Student: The target is a single-stranded DNA-binding protein from Mycoplasmatota: MLNQVTLIGRLTHDPFVKTTEDGKKVSDIQIAVQRAFKNMDGLYETDFVSCSLWQGSAEIIENYCKKGSMVAIRGRLQTKRVELASNKTISVIELVGERVIHLSSTFKNAPSCPEEDA
The starting minibinder is: SSRRRRRRDLEEFEKLLKKLKEFLEENVGDDDKVEIEGNKIIVKDKNGNVVYEVLIGLEVVSDFDDFEELLEDLKSIIKEFLLG

Predicted structure:
Amino acid sequence: MLNQVTLIGRLTHDPFVKTTEDGKKVSDIQIAVQRAFKNMDGLYETDFVSCSLWQGSAEIIENYCKKGSMVAIRGRLQTKRVELASNKTISVIELVGERVIHLSSTFKNAPSCPEEDA
Amino acid sequence: SSRRRRRRDLEEFEKLLKKLKEFLEENVGDDDKVEIEGNKIIVKDKNGNVVYEVLIGLEVVSDFDDFEELLEDLKSIIKEFLLG
Repeated sequence: MLNQVTLIGRLTHDPFVKTTEDGKKVSDIQIAVQRAFKNMDGLYETDFVSCSLWQGSAEIIENYCKKGSMVAIRGRLQTKRVELASNKTISVIELVGERVIHLSSTFKNAPSCPEEDA
Repeated sequence: SSRRRRRRDLEEFEKLLKKLKEFLEENVGDDDKVEIEGNKIIVKDKNGNVVYEVLIGLEVVSDFDDFEELLEDLKSIIKEFLLG
């Protein structure tokens, strides 16, 4: 079963890159994706999707993006087993980003150098 | 007001998804099906398995200057992710 996805939405926070114990760069990000349809209560919900970016993709997000940046991410869904209580393990879904593109030229709120005066 | 802006955004978003669906249909295999479900464009193979999804937030139509530029940018991204 192929589980590749493309996600297009806005960063909820400024990205942060950390280094793992084995020297790999990672950035855990969250993307807001506003629904274009109402739920049963008549409200438009926003999905908040967590994604891990690694190495070069983590560098791209740190170098070009900030809170509110519109991004496109290609990733894959993976299962992760999580131990809840003793004797119980559940599977959760995580998104691992393989590529990221910052959609800077299409949107007026694209991130730029803060020294630029109006 | 915000209600008129929301209605315009929804109309533009629906138009965007339809055009991206048409684009994907031109770029996937002859046996693949492309469907729209809410905020998703879904590609299924001949066995009905989902092989690719594009999940797009409504926010993409809130701040663009030109619809055709937005559409072409999204087409380029999807083509790069799917085919490149």
How does it sit?

Tutor: Every structure and outcome here is a model's prediction, plausible but unconfirmed by measurement. The binder's third strand pairs with the target strand carrying Q4, T6 and I8. Binder helix 1 meets target A36 and Y44, helix 2 reaches target R10 and Q34, and helix 3 covers target A72, I101 and L103.

Student: What does N39->L/E53->K/L55->E do?

Tutor: It is predicted to be severely damaging, leaving no reliable pose. Binder loop residue N39 had hydrogen-bonded to the target backbone, which leucine's side chain cannot do. Strand residue L55 had rested against target L7 and V33, probably a poor place for a charge.

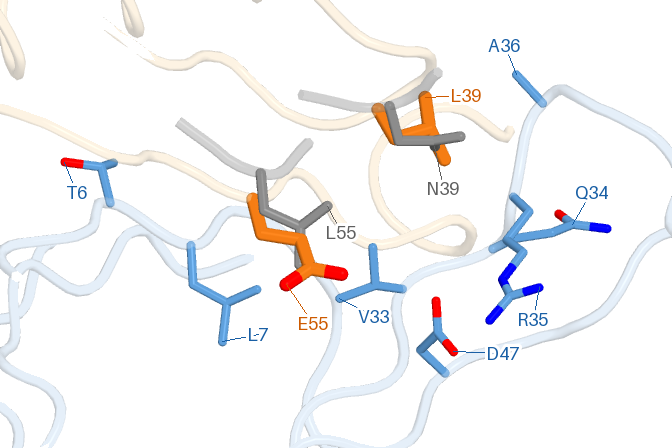
L55->E and N39->L, overlaid on the earlier pose near target L7, V33 and Q34, with old side chains gray, new ones orange and target residues blue. Here and below, any dashes link polar atoms that lie close in one sampled model; only those that persist from model to model count as bonds in the text.

Student: And R6->Y/D63->H/F81->L?

Tutor: This candidate underperforms badly in silico, with no trustworthy placement. Originally, binder R6 touches target Y44, D63 forms a salt bridge with target R10, and F81 in helix 3 lies against target A72, R74 and I101. No single mutation can be blamed.

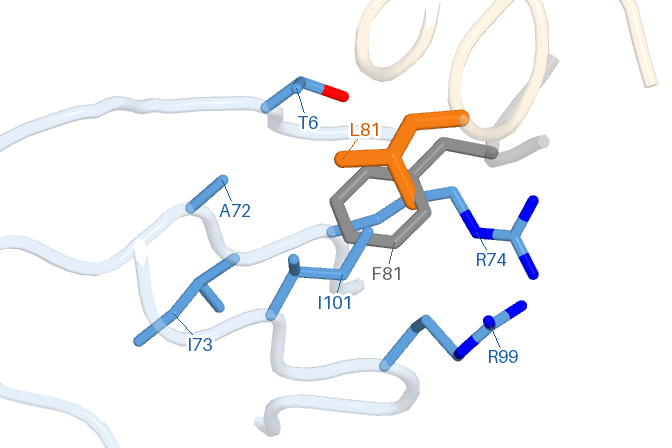
F81->L beside target A72, R74 and I101.

Student: What about R6->Y/L58->F?

Tutor: The pair is predicted to be very damaging, and the binding mode becomes uncertain. Binder L58, in helix 2, had nestled against target Q34 and A36. The old contacts don't explain the loss.

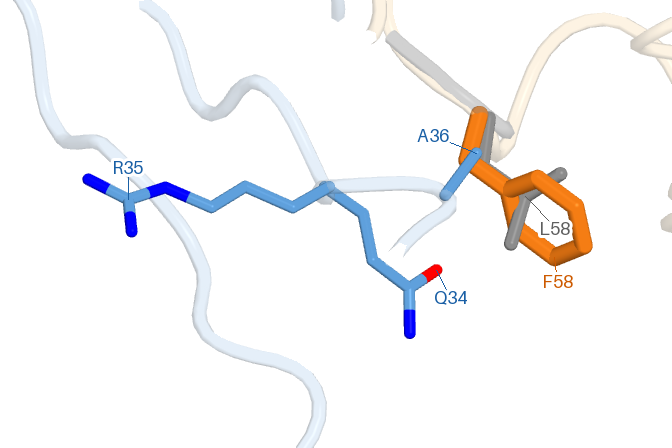
L58->F, overlaid on the earlier pose beside target Q34, R35 and A36.

Student: How does E53->L/D73->T/F81->H fare?

Tutor: It outperforms the start in silico and becomes the running best. Binder L53 keeps the strand pairing, while T73 in helix 3 only grazes the target. H81 gives up much of phenylalanine's packing but hydrogen-bonds to target T6, so a polar ring may suit this spot, though the three mutations share the credit.

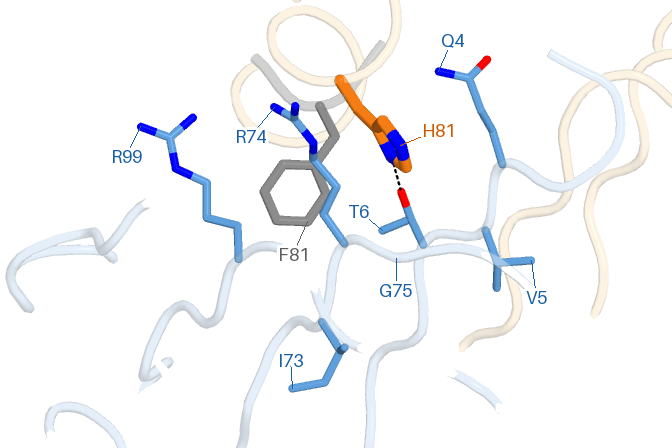
F81->H near target Q4, T6 and R74.

Student: From there, Y52->Q/L53->N/E59->Q?

Tutor: That is predicted to be damaging. On the binder strand, N53 still pairs, but Q52 loses tyrosine's packing and hydrogen bond with target T6. In helix 2, Q59 gains hydrogen bonds to the backbone of target A32 and Q34, yet removes a negative charge beside target R10.

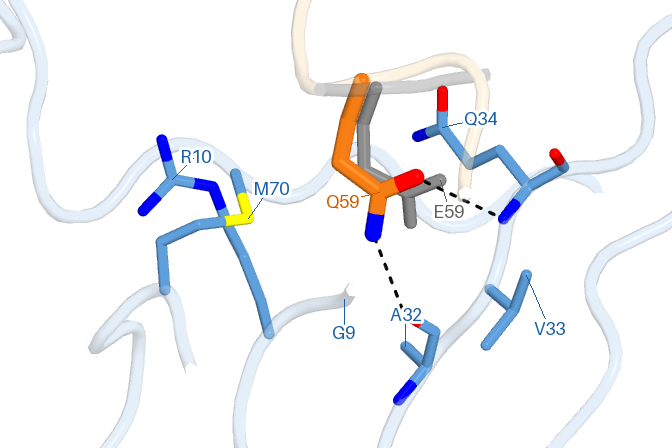
Target R10, A32 and Q34 around E59->Q.

Student: What happens with L58->F/T73->S/H81->M?

Tutor: It underperforms the running best in silico. Binder F58 repeats leucine's contacts, and S73 meets target F107. M81 packs more widely than histidine but drops the hydrogen bond to target T6. Binder V60 and F64 also lose contacts.

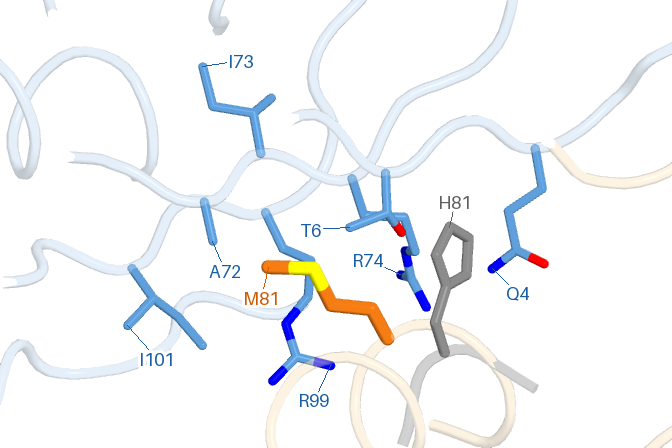
H81->M among target T6, A72 and R74.

Student: And R6->Y/L58->F/D63->H?

Tutor: The combination is predicted to be advantageous and is carried forward. Binder Y6 adds a hydrogen bond to the backbone of target A36, and F58 extends to target R35 and Y44. H63 trades the salt bridge for hydrogen bonds to target R10 and the backbone of L103. All three appeared in candidates that fared badly, so their effects seem to depend on the surrounding sequence.

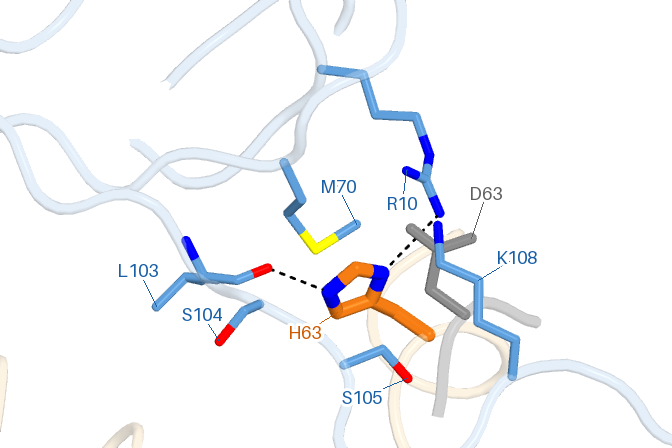
D63->H with target R10, M70, L103 and S105.

Student: What of S62->V/E69->D/E80->I?

Tutor: In silico, it underperforms. Binder positions 62 and 69 make little or no contact either way. The likeliest cost lies in helix 3, where isoleucine cannot replace the salt bridge from binder E80 to target R99.

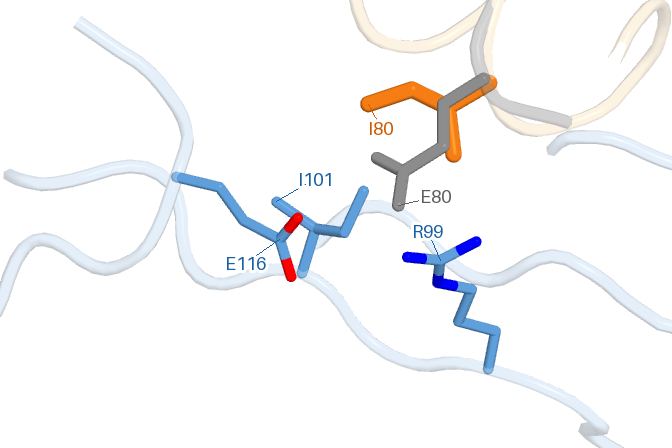
E80->I near target R99 and I101.

Student: How about D32->Y/T73->A/H81->L?

Tutor: The prediction is that it is damaging. Binder loop position 32 stays off the target, and A73 loses a faint contact. L81 packs against target A72 and I101, but binder positions 81 and 52 both lose their hydrogen bonds to target T6. The cause isn't isolated.

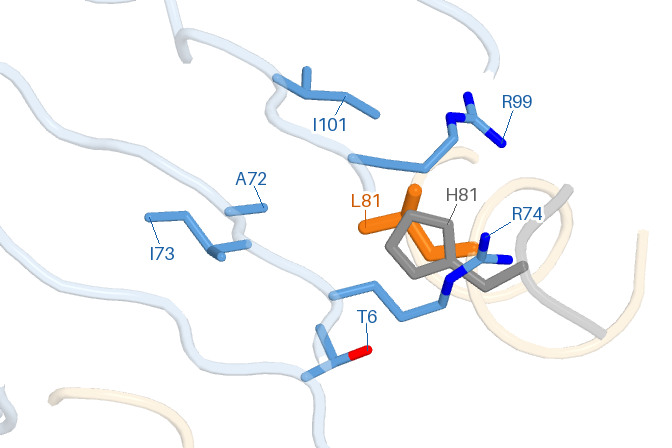
H81->L beside target T6, A72 and I101.

Student: And L10->Q/L55->R?

Tutor: It underperforms by a wide margin in silico, without a dependable pose. Binder L10, in helix 1, had only brushed target A36. R55 brings a charge to the hydrophobic target residues L7 and V33, the more plausible problem.

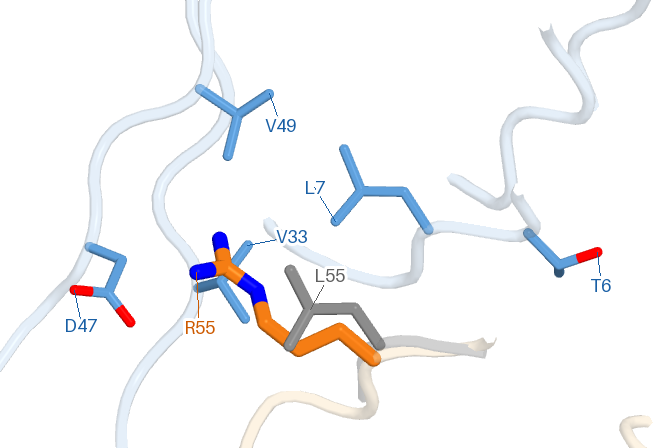
L55->R, overlaid on the earlier pose near target L7, V33 and D47.

Student: What does L55->A/H81->L give?

Tutor: It is predicted to be tolerated, and the running best stands. Binder A55 loses the packing with target L7 and V33 but keeps its backbone hydrogen bonds, suggesting that avoiding charge matters more than size. L81 again exchanges the bond to target T6 for packing, so that exchange need not be costly.

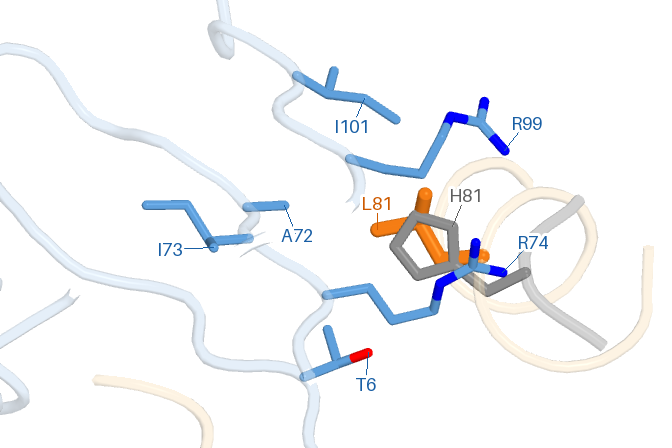
Target T6, R74 and I101 around H81->L.

Student: And Y52->V/E59->D/H81->L?

Tutor: This one comes out level in silico and is not kept. Binder V52 loses contact with target T6, while D59 preserves the salt bridge to target R10. L81 packs as before. Tyrosine at 52 appears dispensable here.

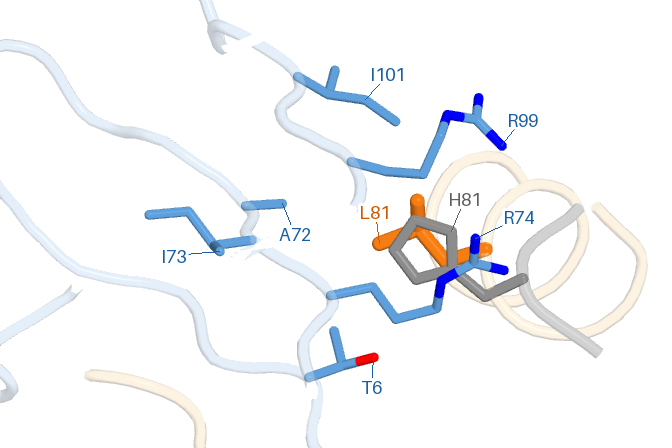
H81->L near target A72, R74 and R99.

Student: What about F58->W/E80->Y?

Tutor: Together they are predicted to be damaging. Binder W58 gains a hydrogen bond to target Q34 but leaves target R35 and Y44, perhaps because the larger ring fits less well. Y80 hydrogen-bonds to target R99, but the charge pairing is gone.

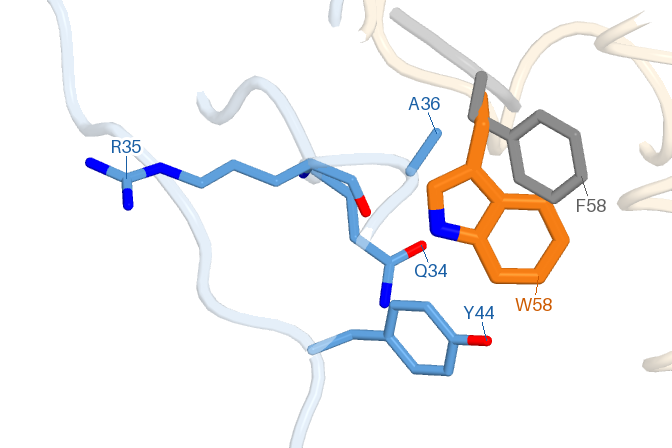
F58->W with target Q34, R35, A36 and Y44.

Student: How does L55->A/F64->Y/H81->L compare?

Tutor: It is predicted to be tolerated, without displacing the running best. Binder A55 still pairs through its backbone, and L81 rests on target R74, R99 and I101. The loop's new Y64 merely skims target L103, S104 and T106.

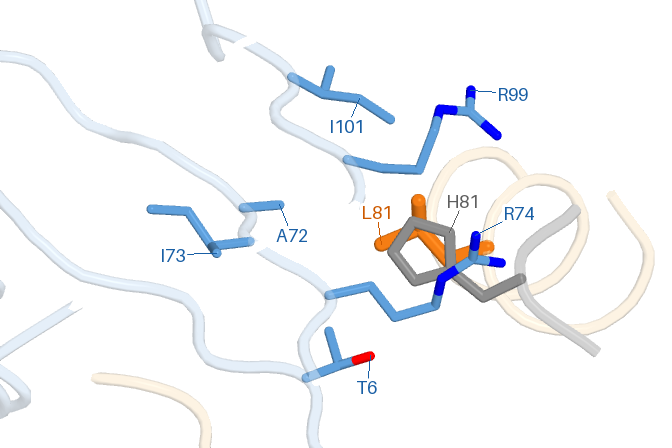
H81->L beside target R74, R99 and I101.

Student: And E59->D/D65->K?

Tutor: It outperforms in silico, becoming the running best. The shorter binder D59 retains the salt bridge to target R10, and loop residue K65 hardly reaches target T106. Binder Y6 gains contact with target K38, and I77 with target L103. These small shifts don't clearly explain the gain.

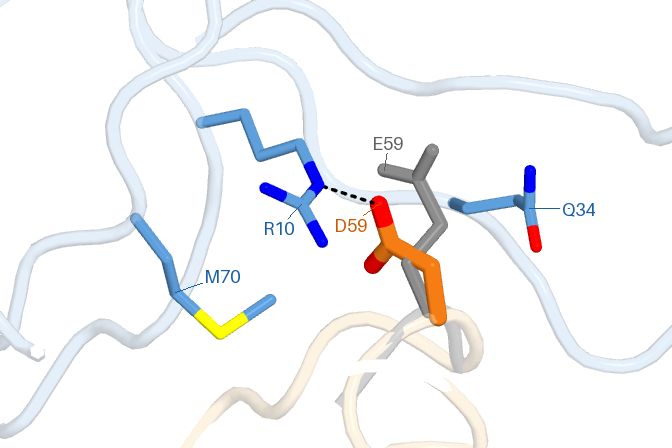
E59->D near target R10, Q34 and M70.

Student: What does Y52->T/L55->A/H81->F do?

Tutor: It is predicted to be tolerated, with no gain, and is set aside. Binder T52 touches only target Q4, and A55 keeps just the strand pairing. F81 loses the hydrogen bond to target T6 but spreads over target A72, I73 and I101, which may compensate.

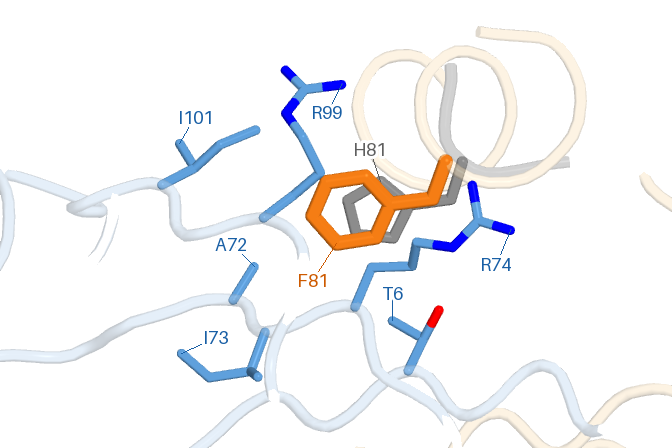
H81->F among target T6, A72, I73 and I101.

Student: Which design is best overall?

Tutor: The one carrying R6->Y/E53->L/L58->F/E59->D/D63->H/D65->K/D73->T/F81->H, which far outperforms the start in silico and has a confidently modelled interface: SSRRRYRRDLEEFEKLLKKLKEFLEENVGDDDKVEIEGNKIIVKDKNGNVVYLVLIGFDVVSHFKDFEELLETLKSIIKEHLLG

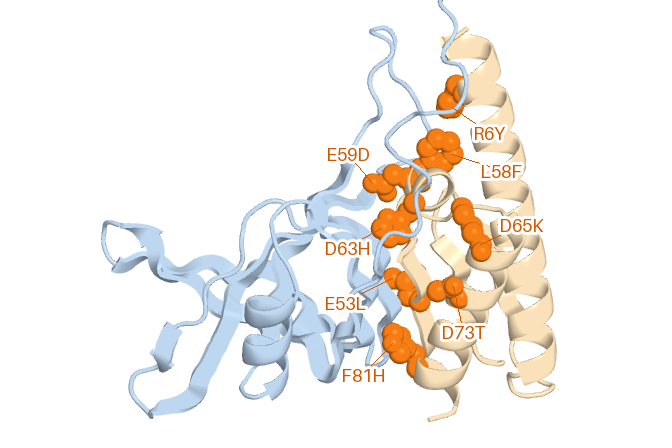
The final complex, with the target pale blue, the binder pale orange and side chains that differ from the start as orange spheres.

Student: So what does this target want from a binder?

Tutor: The predictions favor backbone pairing from binder positions 53, 55 and 57 to target Q4, T6 and I8, with leucine or alanine at 55. They favor aromatic Y6 and F58 around target A36 and Y44, together with H63 between target R10 and L103. Acidic residues at binder 59 and 80 complement target R10 and R99, and hydrophobic I77 covers target A72 and L103. Binder 81 accepts histidine bonded to target T6 or, in some combinations, leucine or phenylalanine, while 52 can be smaller than tyrosine.

The predictions argue against a charge at binder 55, tryptophan at 58, and removing the acid at 59 or 80. Each of those came with other mutations, so these warnings are inferences.